# Substitutions in a minibinder against a Bacteroidota four helix bundle protein

The starting design was an 86-residue minibinder that sat against the helices of its target, a four helix bundle protein from Bacteroidota.

Target sequence: MIDDIYKRAKLLSKTCLKIALVLPPEITMCNLMRGHLIDRATNMAIKAKGLMVTQNPDYFLKKLSEAKESCDGCAYWLELIKDENYLESDIINPILEESEAISYLFAMAIKKIKPNY

Starting binder: SNLYKIKDLIKELASLGEPSYEEKLKYFKEGWDLFEAQNAKDIPFTKEEFLKKLVEGWNENGGEGALMALLDHSHLTAEKVVEKLA

Here is the predicted structure of the unmutated complex.
Amino acid sequence: MIDDIYKRAKLLSKTCLKIALVLPPEITMCNLMRGHLIDRATNMAIKAKGLMVTQNPDYFLKKLSEAKESCDGCAYWLELIKDENYLESDIINPILEESEAISYLFAMAIKKIKPNY
Amino acid sequence: SNLYKIKDLIKELASLGEPSYEEKLKYFKEGWDLFEAQNAKDIPFTKEEFLKKLVEGWNENGGEGALMALLDHSHLTAEKVVEKLA
């Protein structure tokens, strides 16, 4: 389960880097969006990678929450890129949807770990 | 995005108890329409494949199984787009 989430997060992060590279460099707002997208995407993948080796339950839950927050950040910047029409919808829509799917997978993992206690 | 709407449809279906095969197909066909509307051009599977996988997921693990099948289809579509960016 967590292995599959990491594989998807890693691919999403690589895809976000490619998207960041194709944003129009002449638009000042895109320079800001590029930096933020890269930061959130790499952070998400790093946190997800850490989940694969974390044995401490408290650190594992913390890492899951942080990975989800970074994934939600990616989703936000992708949504803004879509709303501003900087990429074609048939390119951006499936990638935005994937970020939302991964966020949901993190949420499901968090729900299964949190005790009712 | 339409992913959240489709997720809500699957949760609504799960709340009906033991839905018939026809009820499941009705909900999953609506889910397909939403999925296709958002991802129109390069869907790497057919409507029939989408419906089959959601039904199989449901038979294995109910609403959660169908949701996991939906999330798998999101991934397949994202992978197709990655090929276009290469």

The binder's fourth helix made most of the contacts, from Met68 and Leu71 near target Leu105 to Val81 against target Ile91, Pro94 and Ile95. Its first helix lay along target Glu97, Glu100, Ala101 and Tyr104, while its second helix and the following loop reached target Asp90, Asn93 and Glu97.

All structures and binding effects here were computed rather than measured. Each round modified the reference, meaning the best design up to that point, and was compared with it.

## 1. Asn39Ser and His75Gln

Binder Asn39, in a loop, hydrogen-bonded to target Glu97, while His75 in helix 4 touched target Arg8 and hydrogen-bonded to Glu98. With both substitutions, predicted binding dropped sharply, and neither was kept.

Ser39 only grazed Glu97, and Gln75 retained Arg8 but lost Glu98. New contacts from binder Leu67 and Ser74 apparently did not compensate, although the cost could not be assigned to either substitution alone.

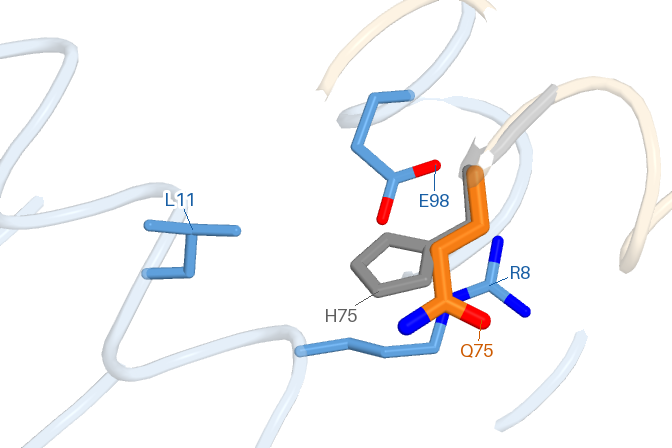
His75Gln with target Arg8, Leu11 and Glu98, showing the old side chain in gray, the new in orange and target residues in blue. Throughout, dashed lines are the polar contacts of just the one model drawn; the text follows the consensus of the predictions, so the two can differ.

## 2. Ala78Phe

Binder Ala78, in helix 4, rested against target Glu98. Following this substitution, the target was predicted to be bound better than by the reference, and Phe78 was carried forward.

The ring reached target Leu11, Leu12, Thr15 and Ile95 as well as Glu98. It probably filled a largely nonpolar hollow that alanine left empty, outweighing contacts lost by binder Thr77 and Val82.

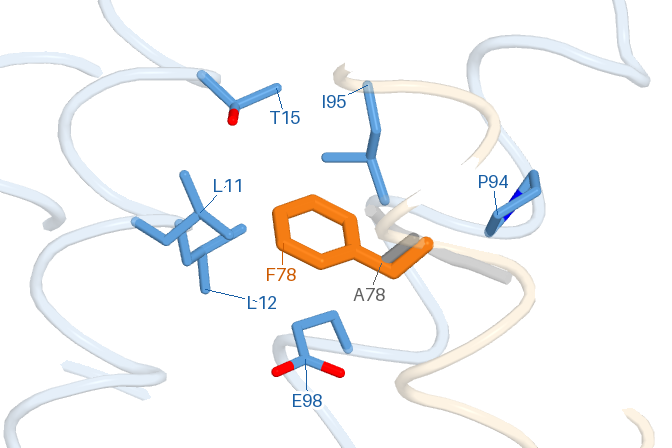
Ala78Phe with target Leu11, Leu12, Thr15, Pro94, Ile95 and Glu98.

## 3. Lys41Ala

The binder's loop residue Lys41 lay against target Asp90. In a word, the predicted effect was neutral, and the reference stood. Ala41 scarcely reached Asp90, suggesting that this pairing of opposite charges had contributed little.

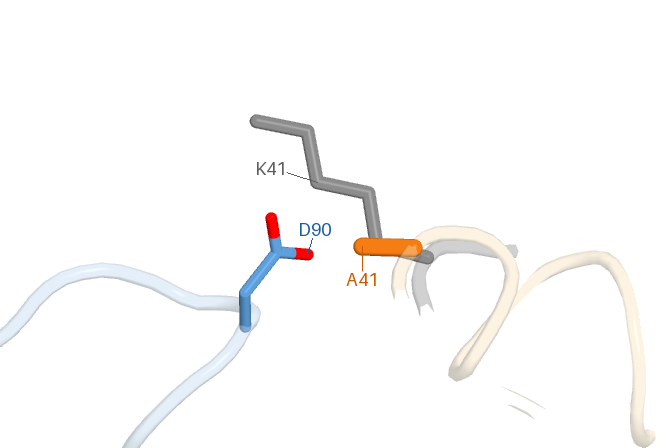
Lys41Ala beside target Asp90.

## 4. Glu64Tyr and Val81Ile

In binder helix 4, Glu64 touched target Met108, and Val81 sat against target Ile91, Pro94 and Ile95. The variant's computed affinity was far lower than the reference's, and it was set aside.

It could not be placed reliably on the target, so no new contacts explained the result. Either larger side chain might have crowded the interface.

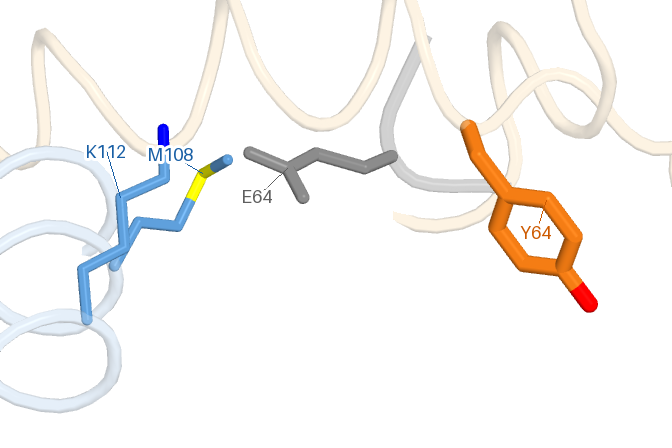
Glu64Tyr with target Met108 and Lys112, the variant overlaid on the earlier design's pose.

## 5. Ser1Tyr

Ser1, at the binder's amino terminus, hydrogen-bonded to target Glu100. Once tyrosine replaced it, the modelled interaction was undermined, so serine stayed.

Tyr1 only brushed target Lys82 and Glu100. Its hydroxyl, much farther from the backbone than serine's, was probably poorly placed to make the same bond.

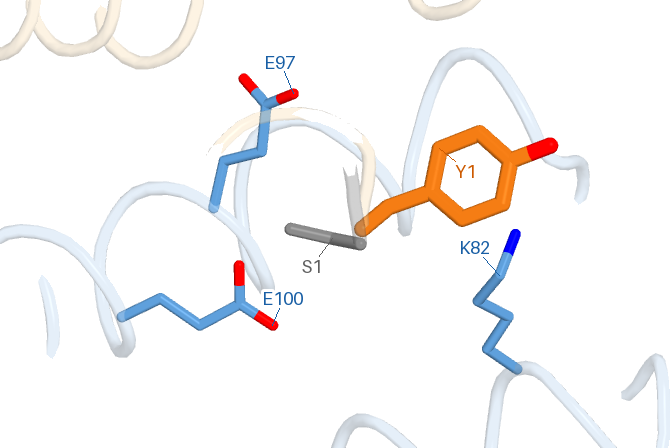
Ser1Tyr with target Lys82, Glu97 and Glu100.

## 6. Leu67Ile and Ser74Ala

In binder helix 4, Leu67 leaned on target Tyr104, and Ser74 lightly touched target Glu97 and Glu98. Predicted binding rose with this pair, and both joined Phe78 in the reference.

Ile67 still met Tyr104, and Ala74 just grazed Glu98. Binder Tyr4 gained a hydrogen bond to the backbone of target Glu100, and binder Thr77 regained target Pro94. The helices may have settled more snugly, but neither substitution was tested alone.

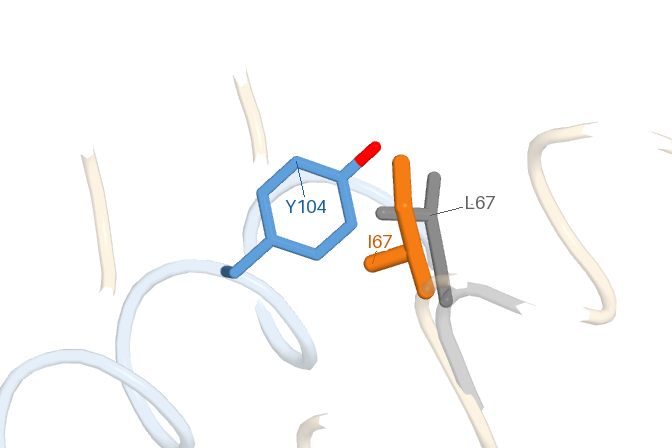
Leu67Ile beside target Tyr104.

## 7. Ala40His and His75Tyr

The binder's loop residue Ala40 had no consistent target contact, whereas His75 touched target Arg8 and hydrogen-bonded to Glu98. Following these substitutions, the target was expected to be bound about as well as by the reference, which was retained.

His40 found no stable partner, and Tyr75 lay against target Arg8 and Leu11. The added nonpolar contact may have offset the loss of Glu98.

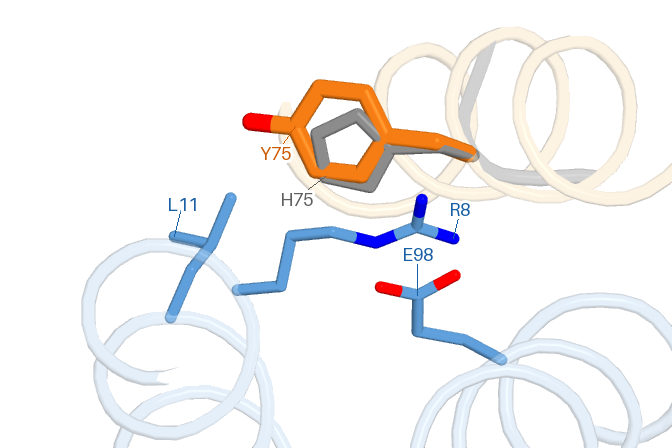
His75Tyr with target Arg8, Leu11 and Glu98.

## 8. Gln38Asp and Ala40Lys

Binder Gln38, in helix 2, touched target Asn93 and made a backbone hydrogen bond to it, while Ala40 had no lasting contact. The prediction was best summed up as neutral, and neither substitution was adopted.

Asp38 kept the backbone bond but sat near the like charge of target Glu97, and Lys40 remained unengaged. A bond made through the backbone plausibly depended little on the side chain.

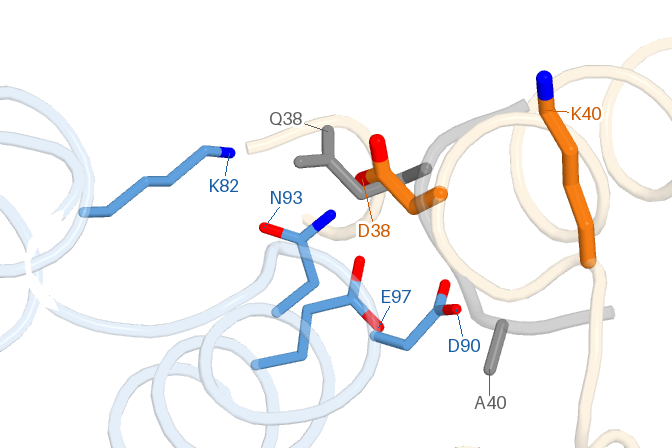
Gln38Asp and Ala40Lys with target Lys82, Asp90, Asn93 and Glu97.

## 9. Lys7Ile

Binder Lys7, in helix 1, rested on target Tyr104. The variant's predicted affinity was similar to that of the reference, which stayed. Ile7 met the same ring, suggesting that this contact relied on lysine's hydrocarbon stem more than its charge.

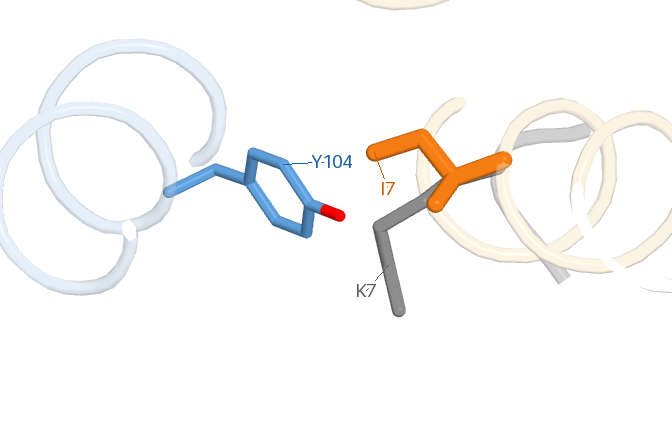
Lys7Ile beside target Tyr104.

## 10. Ala86Asn

Ala86, the binder's last residue, was in marginal contact with target Lys18. With asparagine in place, the computed interaction was preserved, and the reference was unchanged.

Asn86 hydrogen-bonded to Lys18. At a chain end, such a bond may only repay the cost of displacing water and restricting motion.

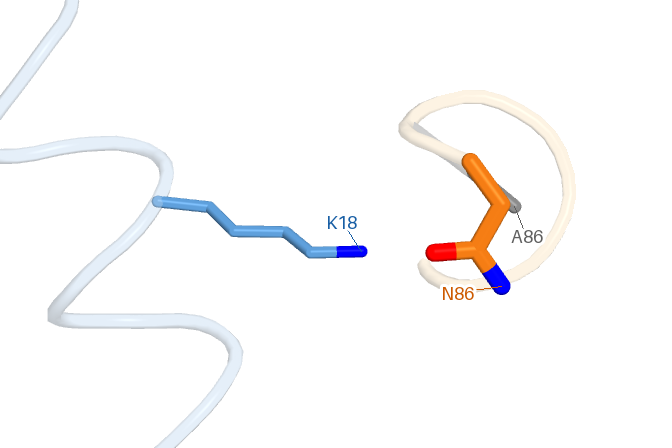
Ala86Asn beside target Lys18.

## 11. Lys84Met

Binder Lys84, in helix 4, had formed a salt bridge with target Asp90 at the start, but in the reference it only skimmed target Ile91. Predicted binding stayed level with methionine, which was not kept. Met84 touched Ile91 just as lightly, probably too little to benefit from being nonpolar.

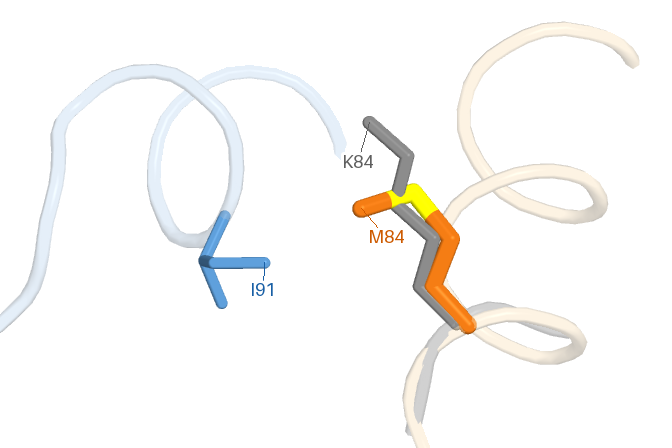
Lys84Met beside target Ile91.

## 12. Ala74Glu

Binder Ala74, in helix 4, made glancing contact with target Glu98. Following the substitution, the target was predicted to be bound far worse than by the reference, so alanine remained.

Glu74 put a negative charge close to target Glu97, and binder Leu3, Tyr4 and Lys11 each lost a contact. Repulsion, perhaps aggravated by the extra bulk, likely disturbed the seating of helix 1.

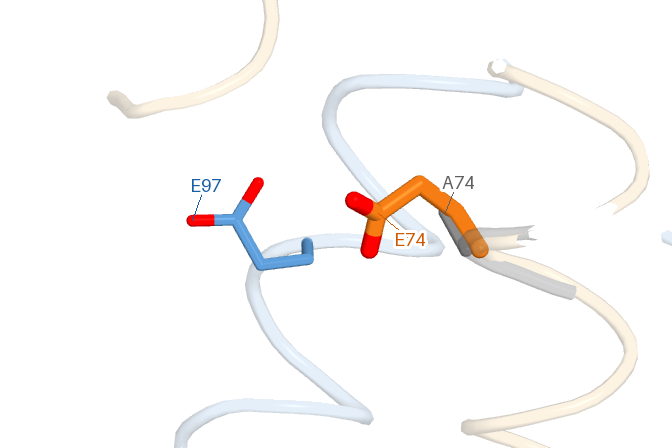
Ala74Glu beside target Glu97.

## 13. Phe78Arg

Binder Phe78 nestled among target Leu11, Leu12, Thr15, Pro94, Ile95 and Glu98. The computed verdict on arginine was, in short, far worse, and phenylalanine stayed.

No dependable binding arrangement emerged, leaving the new contacts unknown. A charged group would presumably be costly to bury in this mostly nonpolar patch.

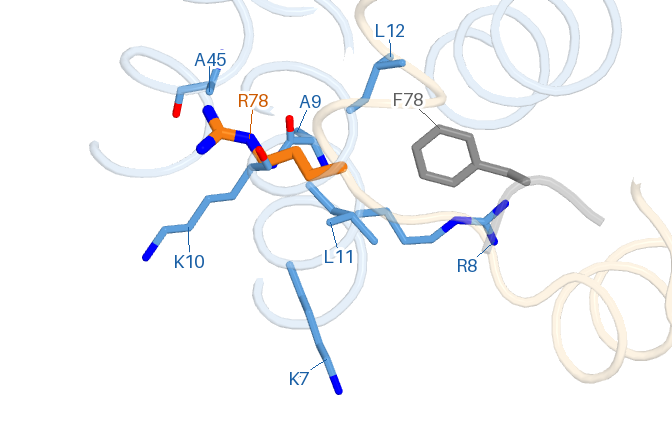
Phe78Arg with target residues including Arg8, Leu11 and Leu12, the variant overlaid on the earlier design's pose.

## 14. Lys7Phe

Binder Lys7, lying against target Tyr104, was exchanged for an aromatic residue. Modelled affinity was close to the reference's, and lysine was retained.

Phe7 kept the Tyr104 contact, while binder Lys11 lost its own and binder Tyr4 lost its hydrogen bond to target Glu100. Any gain from pairing the rings may have been cancelled by these losses.

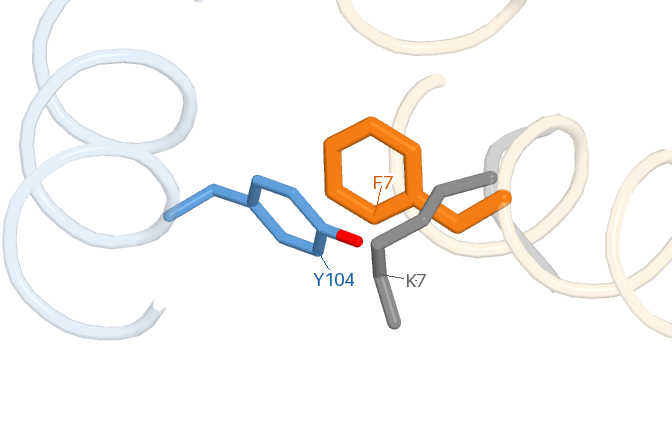
Lys7Phe beside target Tyr104.

## 15. Asp72Trp

Binder Asp72, in helix 4, only grazed target Arg8, its salt-bridge partner in the starting design. Once tryptophan was introduced, the predicted interaction held as in the reference, which stood. Trp72 also made little contact with Arg8, so its bulk probably lay outside the interface.

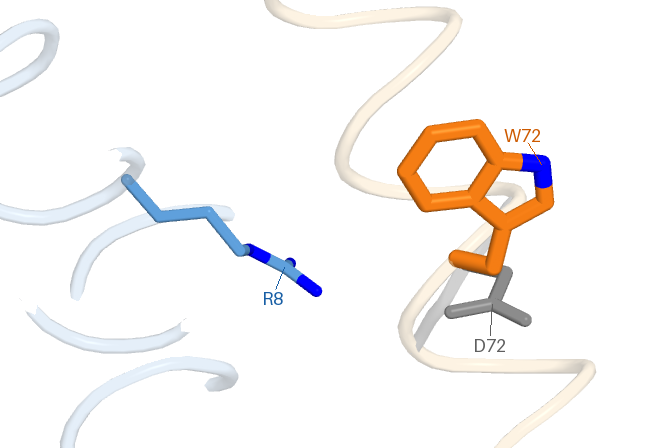
Asp72Trp beside target Arg8.

## 16. Lys7Arg

This substitution conserved the positive charge of binder Lys7, next to target Tyr104. Computed binding stayed level, and arginine was not adopted. Arg7 also rested on Tyr104, consistent with a contact that quite different side chains could supply.

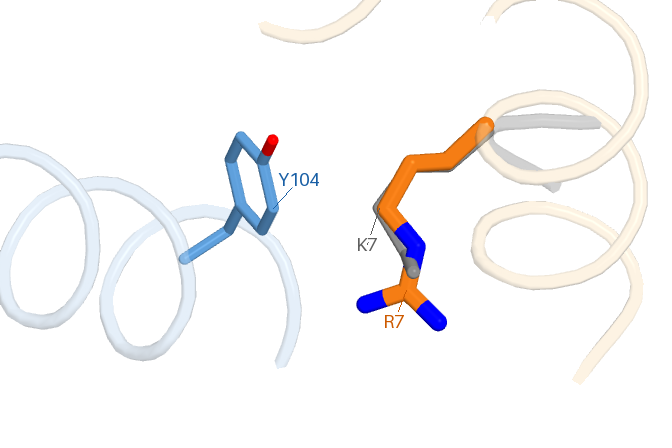
Lys7Arg beside target Tyr104.

## 17. Leu3Ala

Binder Leu3, in helix 1, pressed against target Glu97 and Ala101. After the substitution, the target was expected to be bound much less well than by the reference, and leucine stayed.

Ala3 made no persistent contact, binder Tyr4 lost its hydrogen bond to target Glu100, and binder Lys11 left target Tyr104. Leucine probably anchored this helix with a reach that alanine lacked.

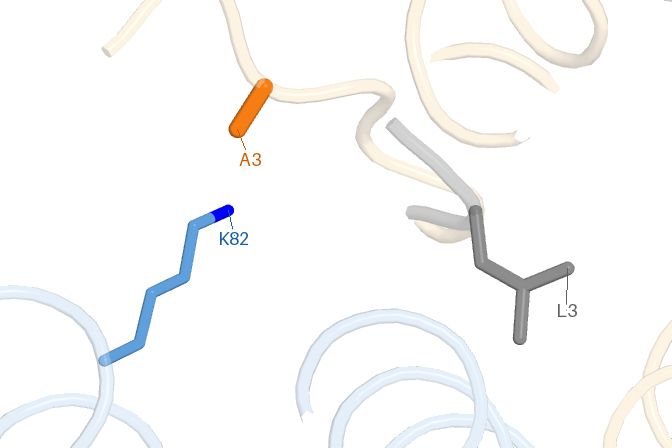
Leu3Ala with target Lys82, the earlier binder overlaid on the new pose.

## The best design and what the target wants

The best design came from round 6 and carried Leu67Ile, Ser74Ala and Ala78Phe. It was predicted to bind far better than the start, with a confidently modelled interface.

Final binder: SNLYKIKDLIKELASLGEPSYEEKLKYFKEGWDLFEAQNAKDIPFTKEEFLKKLVEGWNENGGEGAIMALLDHAHLTFEKVVEKLA

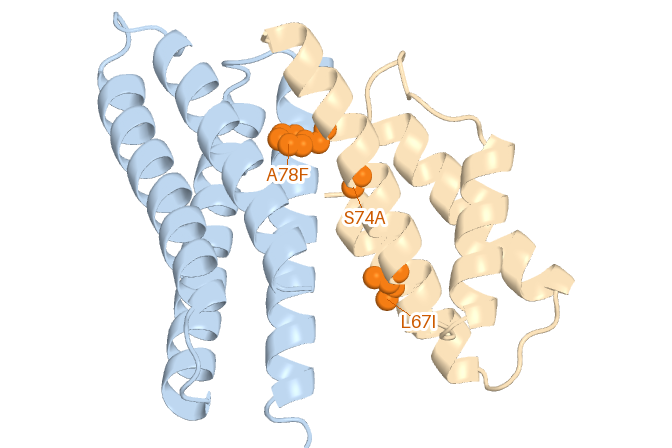
The whole final complex, with the target in pale blue, the binder in pale orange and side chains that differ from the start as orange spheres.

The predictions favored a large nonpolar side chain at binder position 78, where phenylalanine spanned target Leu11, Leu12 and Ile95, and leucine at position 3 against target Ala101. Binder Met68, Leu71 and Val81 supplied further nonpolar contacts, though none was varied alone. Ile67 and a small, uncharged Ala74 were favored as a pair, and serine was preferred to tyrosine at position 1. Keeping Asn39 together with a ring at position 75 also appeared safest.

Binder position 7 accepted varied side chains able to reach target Tyr104, and the substitutions tried at 38, 40, 41, 72, 84 and 86 made little predicted difference. The predictions argued against arginine at 78, shortening Leu3, combining Tyr64 with Ile81, and placing an acidic residue at 74 beside the target's glutamates.